# Mutating a minibinder against a MOSC domain

The target is the MOSC domain of molybdenum cofactor sulfurase from Aspergillus clavatus.

Target sequence: SFPQDSSPSSAPERNPILLSNESPILLISRSSVNYLNENIKANQKKKKRAEGSSSSRAVAADVFRANIVVAESFTQLPRVESPYVEDHWESLKIGPEHLQLDVLGACQRCSMVCIDQFTGVRRDEPFSTLAKTRKINGKIVFGRHASLASSEVTRDEHDTTERWTLMVGDTVTPS

Starting binder: QTYKAYFFSKKAREKMEEELEEEDDDDDDDMTAEERQLRYYLLIDRLLEKNAGKAKPLTIQVKRN

Backbone model:
């Protein structure tokens, strides 16, 4: 046989998505994004009727800015989603090694999330709907911040860099 | 209830946001709200399942002093 084109055979250049534990990990749930979008669309229909304009549109909230999206695993219909259940999560265990993340708190949002980073155009959503539906203790919140549990960090002071790897599809068990 | 973890590269995330904006723009007359919601769910599900076998791993790194 001959050596391959010096490349590994399938996808040698797929670098991992690297996160530093120095910054909080942002978690969101698929069900919460879906519910938020339903509310945004309902509000846009009301505006269309009042204004007669087609300028408003539903916008997915920050679902695609999260580091990790957590989604219900369904084996049968009907799919019963539980929006905002992540408000109660204190920790998560992920994957076959049961890597533990501790939930630090809710991710507070401000109106700056409505500014299109490419064009600079300010929109009303998702902030308008979040302000109506997600104001908790005076703060507008969507998503959760988390970090590696301190129990996951080894006590070996000679190991200067530790890494933990997650794969898409890993099972998540919140508590 | 059991959950699964998903994550996307920045490029994939931007593409999904673009696709969601396109669907919201063009087909209002041809689709009910329920049909649009179902397409959104199916899009997200399809992207999650499609990437499960090809996805980049996500690595969390801790540096010690």
């Amino acid at each position: 046989s001959f050596p391959q084109d010096s490349s590994p055979s399938s996808a040698p250049e797929r670098n991992p998505i690297l996160l530093s534990n120095e910054s909080p990990i942002l978690l969101i749930s698929r069900s919460s994004v879906n519910y938020l979008n339903e509310n945004i669309k309902a509000n846009q229909k009301k505006k269309k009727r009042a204004e007669g304009s087609s300028s408003s549109r539903a916008v997915a909230a920050d679902v695609f800015r999260a580091n990790i999206v957590v989604a219900e695993s369904f084996t049968q219909l009907p799919r019963v989603e539980s929006p905002y259940v992540e408000d109660h999560w204190e920790s998560l265990k992920i994957g076959p090694e049961h890597l533990q993340l501790d939930v630090l708190g809710a991710c507070q949002r401000c109106s700056m999330v409505c500014i299109d980073q490419f064009t600079g155009v300010r929109r009303d959503e998702p902030f308008s709907t979040l302000a109506k539906t997600r104001k908790i203790n005076g703060k507008i919140v969507f998503g959760r911040h988390a970090s590696l549990a301190s129990s996951e960090v080894t006590r070996d002071e000679h190991d200067t860099t530790e890494r933990w790897t997650l794969m898409v599809g890993d099972t998540v068990t919140p508590s | 209830q059991t959950y699964k973890a998903y994550f996307f590269s920045k490029k994939a995330r931007e593409k999904m946001e673009e696709e969601l904006e396109e669907e919201d723009d063009d087909d209002d007359d041809d689709m009910t709200a329920e049909e649009r919601q179902l397409r959104y769910y199916l899009l997200i599900d399809r992207l999650l399942e499609k990437n499960a076998g090809k996805a980049k791993p996500l690595t969390i790194q801790v540096k010690r002093n």

All structures and binding outcomes here are computed predictions, not measurements.

## Trial 1: D27M+V62R

Binder loop residue Val62 lies against target Asn21 and Trp164, while binder Asp27 has no lasting partner. With D27M+V62R, predicted binding rises, and this variant becomes the parent, which only an improvement replaces. Arg62 keeps target Trp164 and adds hydrogen bonds to the Val153 and Thr161 backbones, plausibly outweighing repulsion from target Arg155. Met27 stays unengaged, though neither mutation is tested alone.

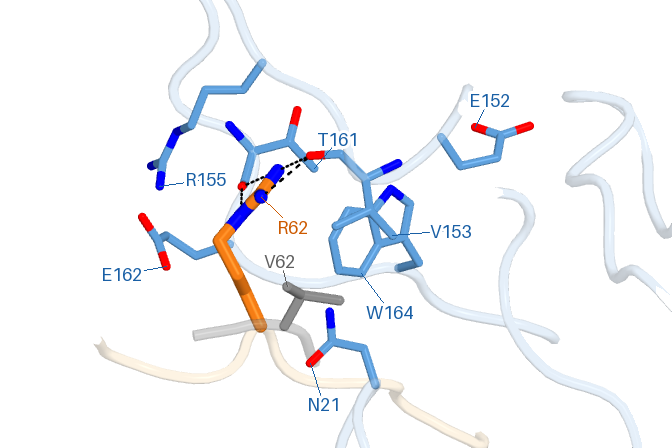
V62R near target Val153, Thr161 and Trp164, with the old side chain gray, the new orange and target residues blue. Dashes in these pictures mark polar contacts in a single prediction; the text goes by what most predictions agree on, which may be fewer bonds.

## Trial 2: Y40F+K56P+Q61S

Binder Tyr40, in helix 2, touches target Asn37, Lys41 and Ala58; Lys56 meets target Arg14 and Asn15; Gln61 pairs with target Leu19 and Asn21. The variant's modelled binding parallels the parent's. Phe40 largely disengages, Pro56 finds target Ile17, and Ser61 keeps the backbone pairing, which may explain the tolerance.

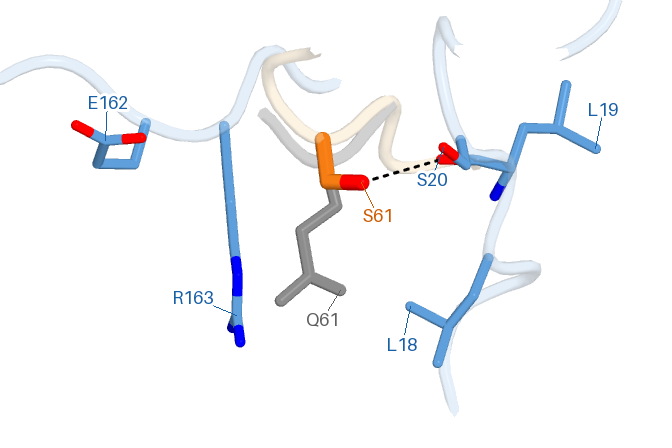
Q61S beside target Leu19 and Arg163.

## Trial 3: K4R+F8L+P57R+L58A

In binder strand 2, Leu58 rests on target Leu19, and the preceding Pro57 on target Pro16 and Met167. Lys4 touches target Ser73 and Gly169; Phe8 grazes target Ile17. The variant is predicted to bind far worse. Ala58 keeps its backbone bond but loses target Leu19, and Arg57 approaches the like-charged target Arg14. Lost hydrophobic packing is a likely cause.

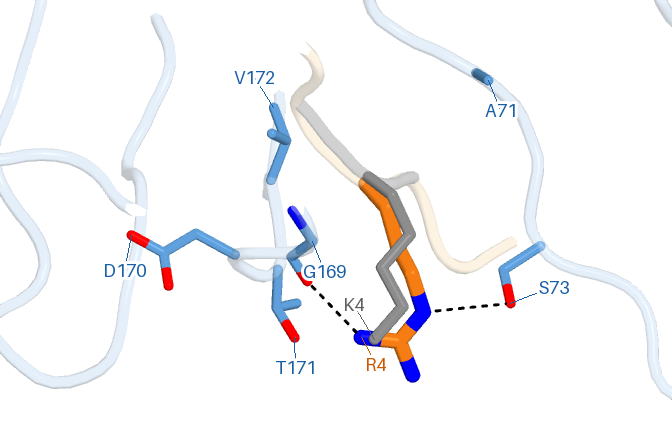
K4R beside target Ala71, Ser73 and Gly169.

## Trial 4: T2I+F8L+Q37R+K54Q

Binder Thr2 pairs with target Ser73, Phe8 grazes target Ile17, Gln37 touches target Glu38, and Lys54 is free. Judged against the parent, the variant's computed hold is looser. Ile2 keeps its pairing, Leu8 reaches target Phe64 and Arg37 gains a salt bridge to target Glu38, so the new contacts do not explain the decline.

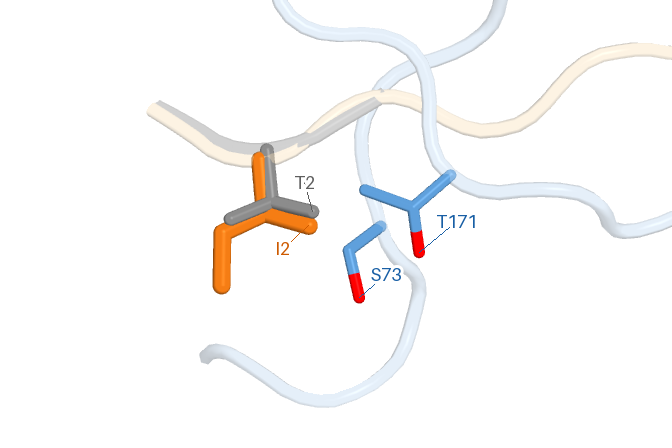
T2I beside target Ser73 and Thr171.

## Trial 5: K4S+A5K+A55Y+K63Y

Binder Lys4 and Ala5 tie strand 1 to the target backbone at Ala71, Gly169 and Asp170. Ala55 touches target Val168, and Lys63 forms a salt bridge with target Glu22. The prediction is a far poorer binder. The model finds no reliable placement; disturbed strand pairing or a missing charge pair could contribute.

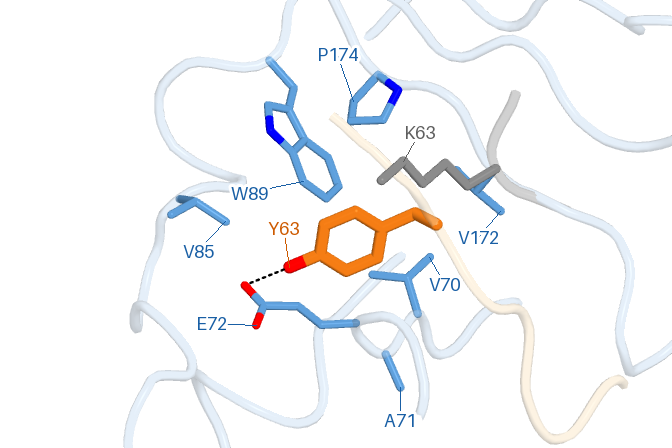
K63Y, with the old binder laid onto the new pose, near target Val70, Trp89 and Val172.

## Trial 6: E14R+Y40F+P57R

Binder Glu14, in helix 1, is unengaged; Tyr40 lies by target Lys41, and Pro57 on target Pro16 and Met167. The mutated binder matches the parent in the model. Arg14 forms a salt bridge with target Asp116, Phe40 shifts to target Val59, and Arg57 keeps proline's partners. Small gains and losses may cancel.

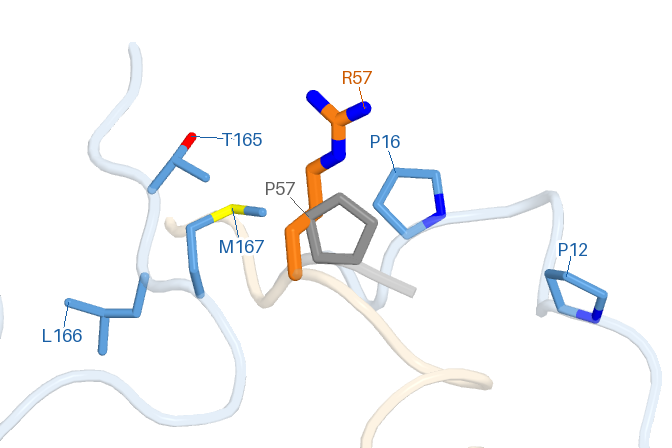
P57R beside target Pro16, Thr165 and Met167.

## Trial 7: K4R+G53K

Binder Lys4 touches target Ser73 and Gly169, whereas loop residue Gly53 has no partner. With K4R+G53K, predicted binding holds steady. Arg4 adds hydrogen bonds to target Gly169 and Thr171, which perhaps only replace bonds to water, and Lys53 remains free.

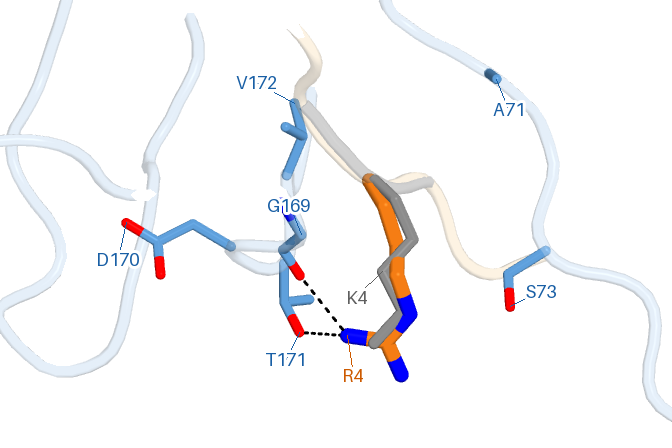
K4R beside target Gly169 and Thr171.

## Trial 8: R13M+I60A

Binder Arg13 hydrogen-bonds to the backbone of target Phe64, and Ile60, in strand 2, nestles against target Asn21, Leu148 and Trp164. The variant's computed binding falls far below the parent's. No dependable pose emerges. Methionine cannot donate arginine's side-chain bond and alanine covers little hydrophobic surface, so either could be responsible.

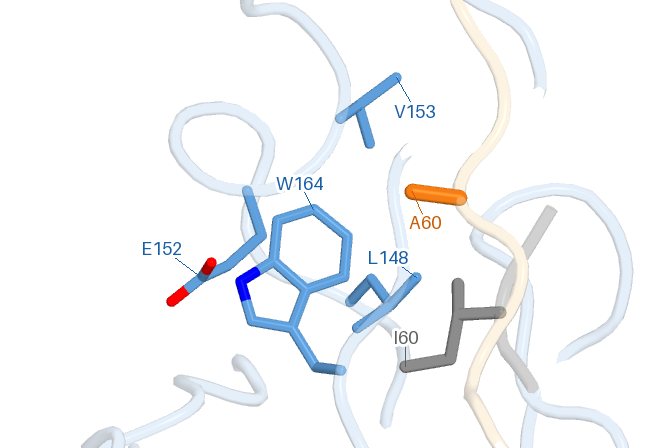
I60A, with the old binder laid onto the new pose, near target Leu148 and Trp164.

## Trial 9: F7V+I60M

Binder Phe7 covers target Ile68, Leu166, Met167 and Val168, while Ile60 meets target Leu148 and Trp164. The variant is expected to bind far worse. Its placement is uncertain, but both replacements are nonpolar, suggesting that shape matters at one or both sites.

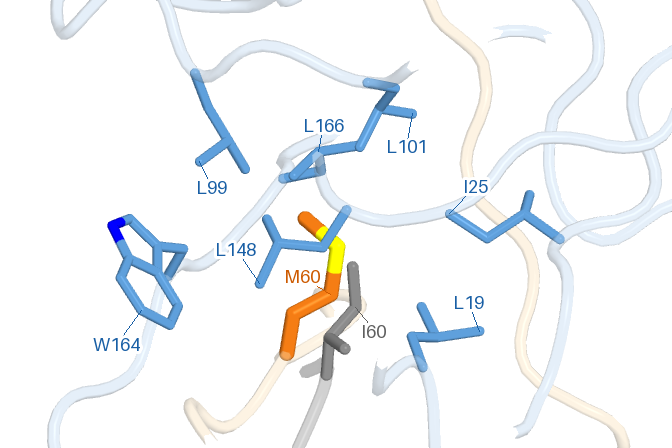
I60M near target Leu19, Leu148 and Trp164.

## Trial 10: Y3W+M16V+L58V

Binder Tyr3, in strand 1, sits among target Val70, Trp89, Val172 and Pro174; Met16 touches target Phe64, and Leu58 target Leu19. Against the parent, the modelled hold is far looser. The complex is too uncertain to read; tryptophan may crowd its site, or the valines may lack reach.

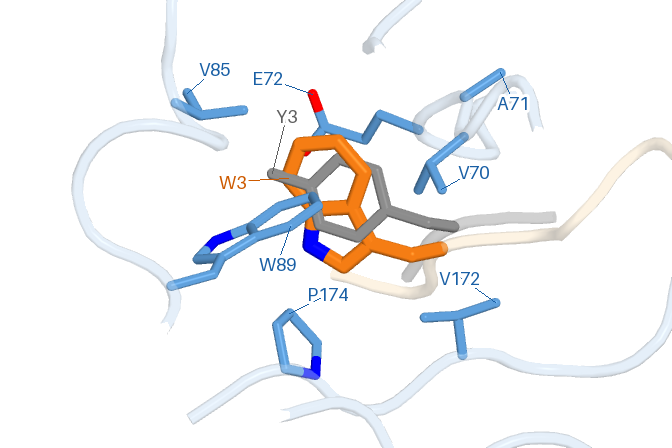
Y3W near target Val70, Trp89 and Pro174.

## Trial 11: S9Y+E17L

Binder Ser9 brushes target Ile17, and Glu17, in helix 1, forms a salt bridge with target Arg65. S9Y+E17L gives a poorer predicted binder. Leu17 keeps target Ala61 but cannot pair charges, and Tyr9 makes only glancing contact. Losing a polar group at binder position 17 may be the cost.

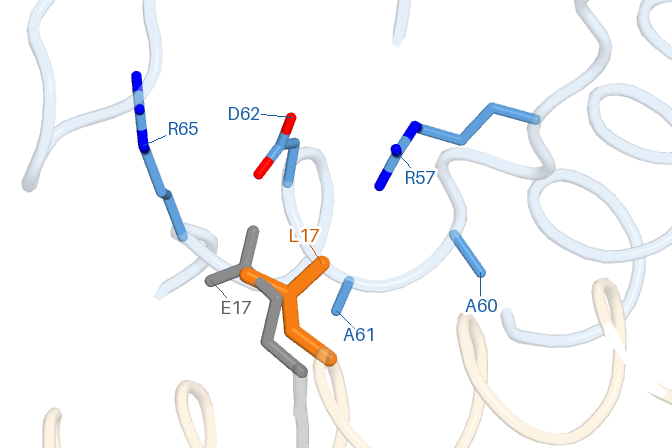
E17L beside target Ala61 and Arg65.

## Trial 12: E14R+K56P+L58M

Binder Glu14 is free, Lys56 touches target Arg14 and Asn15, and Leu58 rests on target Leu19. The mutated binder is predicted to outbind the parent, and all three mutations carry forward. Met58 reaches target Ile17, Leu19, Asn67, Ile68 and Leu166, while Pro56 meets target Ile17. Flexible methionine plausibly fills this mostly hydrophobic patch better; the other two mutations have appeared in neutral variants, but may contribute.

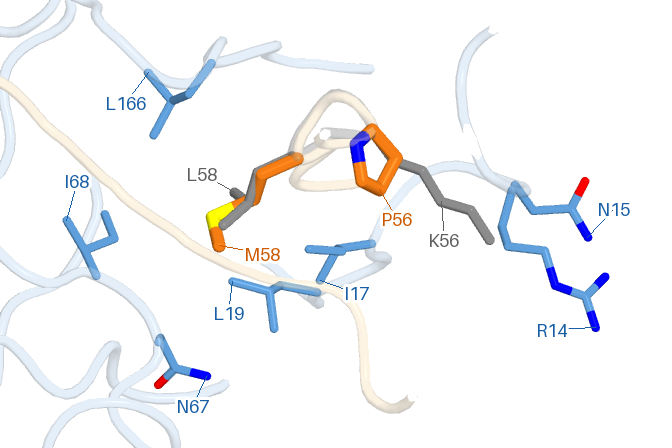
L58M and K56P beside target Ile17, Leu19, Ile68 and Leu166.

## Trial 13: M16Y+E17Q+L20V+Y41Q

Binder Met16, Glu17 and Leu20 face target Ala60, Ala61 and Phe64, while Tyr41 touches target Phe74 and Glu81. With these mutations, modelled binding is about unchanged. Gln17 bonds to the target backbone at Ala58 and Ala60, and Gln41 to target Glu81, perhaps offsetting lost contact with target Phe64.

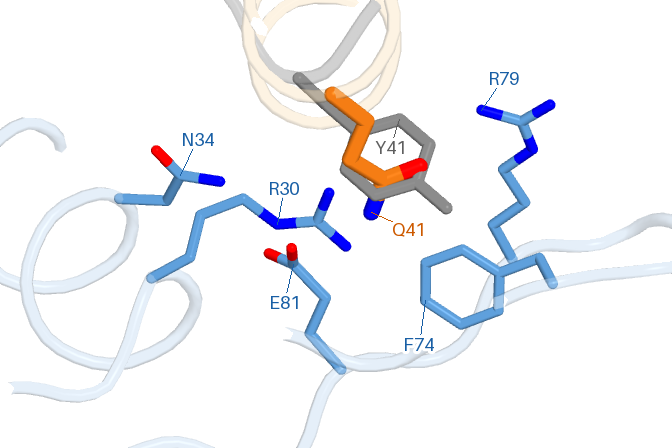
Y41Q beside target Phe74, Arg79 and Glu81.

## Trial 14: T2I+Y41Q+P57R+Q61S

Binder Thr2, Pro57 and Gln61 pair with the target backbone at Ser73, Ile17 and Leu19 respectively; Tyr41 leans on target Phe74. The variant's predicted binding trails the parent's. Those pairings survive and Gln41 adds hydrogen bonds, leaving no clear explanation.

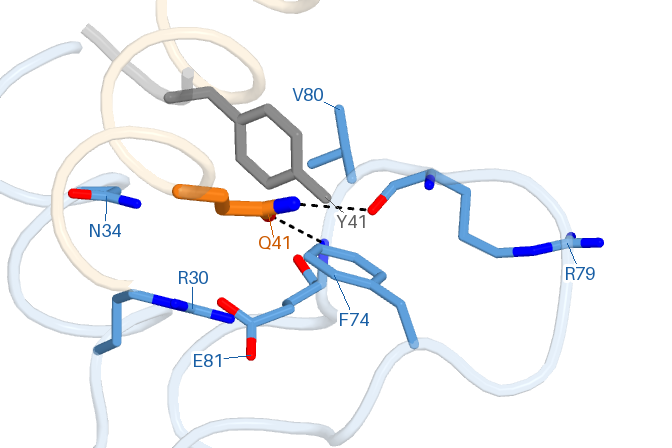
Y41Q beside target Arg30, Phe74 and Glu81.

## Trial 15: K4V+E17F+R62T

Binder Lys4 touches target Gly169, Glu17 meets target Ala61 and Phe64, and Arg62 bonds to target Val153 and Thr161. The variant binds worse in the model. Thr62 loses both bonds, presumably being too short, and Phe17 retains only target Ala61. Either may matter, as may Val4, although it keeps its pairing.

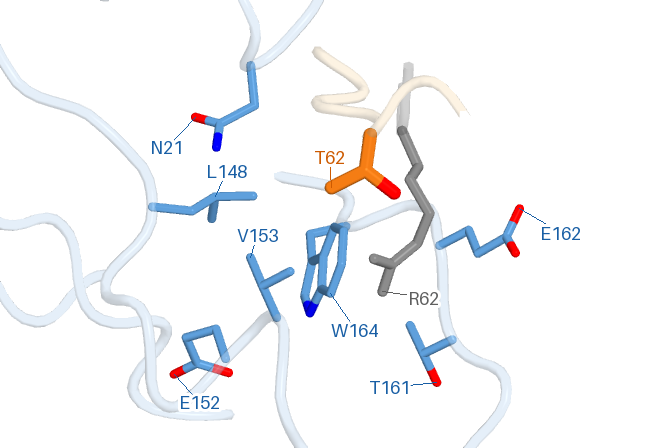
R62T beside target Val153, Thr161 and Trp164.

## Trial 16: M16Y+L20V+Y40F+Q61S

Binder Met16, Leu20 and Tyr40 rest on target Phe64, Ala60 and Lys41 respectively; Gln61 pairs with target Leu19 and Asn21. Compared with the parent, the computed grip is looser. Tyr16 now bonds to target Arg30, while Val20 and Phe40 scarcely reach the target, suggesting poorly seated helices.

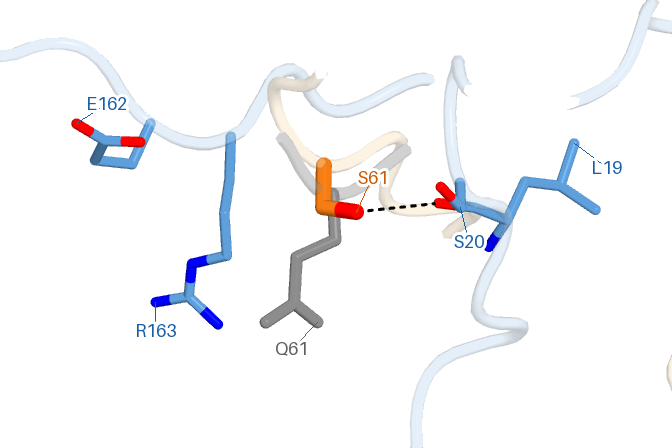
Q61S beside target Leu19 and Ser20.

## Trial 17: D24A+Q61S

Binder Asp24, in helix 1, makes a salt bridge with target Lys41 and a hydrogen bond to target Ser56; Gln61 pairs with target Leu19 and Asn21. By prediction, this is probably a poorer binder. Ser61 preserves the pairing, but Ala24 gives up both side-chain interactions, which could account for a decline.

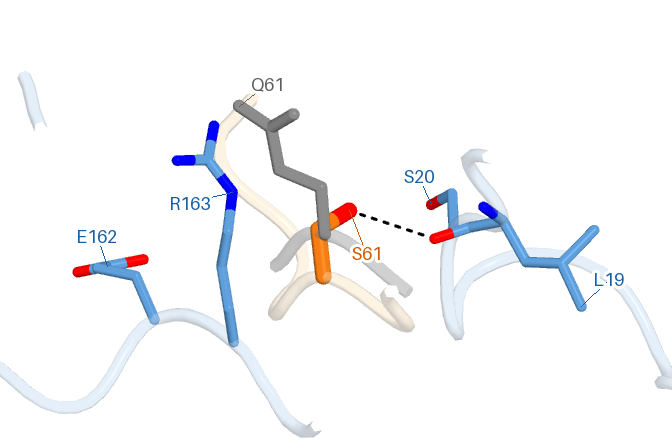
Q61S beside target Leu19, Glu162 and Arg163.

## Trial 18: D24A+P57R+Q61S

Binder Asp24 engages target Lys41, Pro57 covers target Pro16 and Met167, and Gln61 pairs with target Leu19. The mutated binder is predicted to underperform the parent. Arg57 and Ser61 keep these partners, while Ala24 moves to target Arg57 and Ala58. The lost salt bridge is again suspect, though Q61S accompanies it both times.

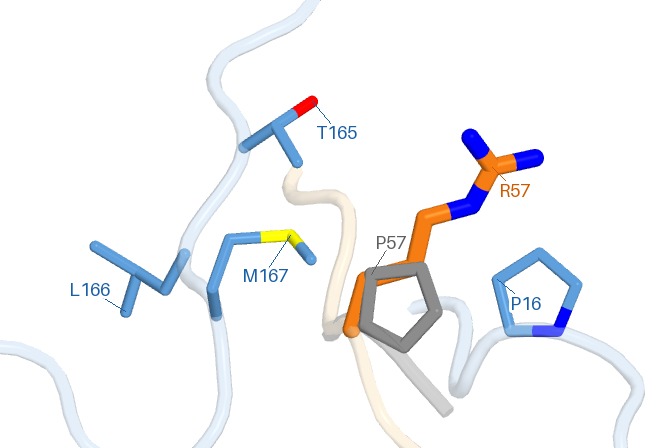
P57R beside target Pro16, Thr165 and Met167.

## Trial 19: K4R+E17Q+Y40F+D45A

Binder Lys4 touches target Gly169, Glu17 meets target Ala61 and Phe64, and Tyr40 lies on target Lys41. Asp45, in helix 2, forms a salt bridge with target Arg30. With these mutations, predicted binding rises sharply, and all four are kept.

Ala45 trades the salt bridge for contact with target Phe74, Arg4 bonds to target Gly169 and Thr171, and Gln17 bonds to the backbone of target Ala60. Phe40 hardly engages. Only D45A has not appeared in a neutral variant, so a small nonpolar group may suit that aromatic surface, but the gain belongs to the combination.

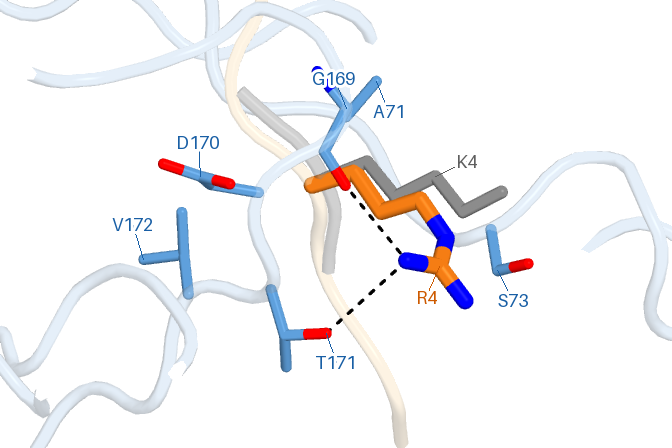
K4R beside target Ala71, Gly169 and Thr171.

## What the target wants

The best design combines D27M+V62R, E14R+K56P+L58M and K4R+E17Q+Y40F+D45A, and is predicted to bind far better than the start.

Final binder: QTYRAYFFSKKARRKMQEELEEEDDDMDDDMTAEERQLRFYLLIARLLEKNAGKAPPMTIQRKRN

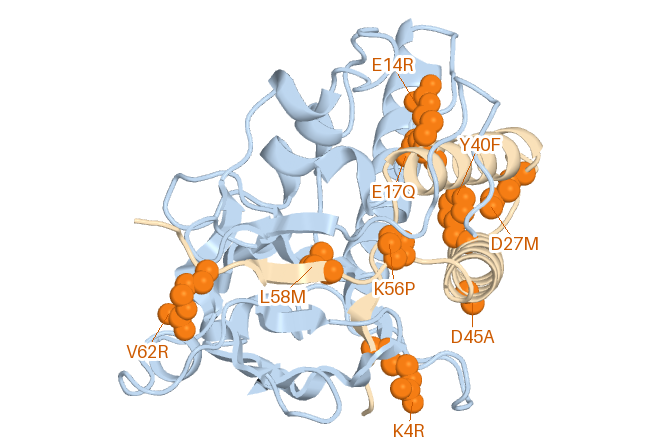
The final complex, with the target pale blue, the binder pale orange and side chains that differ from the start as orange spheres.

The predictions favor two binder strands paired with the target backbone, one along Val69 to Ser73 and Gly169 to Val172, the other between Ile17 to Asn21 and Glu162 to Leu166. Well-fitted hydrophobic side chains appear to anchor them: binder Tyr3 by target Trp89, Phe7 by target Leu166, Met58 by target Leu19 and Ile68, and Ile60 by target Leu148 and Trp164.

Around this core, they favor a long hydrogen-bond donor at binder position 62, a polar residue at 17, an acid at 24 facing target Lys41, and a small nonpolar residue at 45 facing target Phe74. They disfavor variants that shrink the anchors, enlarge binder Tyr3 or make position 17 hydrophobic, and extra salt bridges do not reliably help. All these preferences are inferred from mutations made in groups.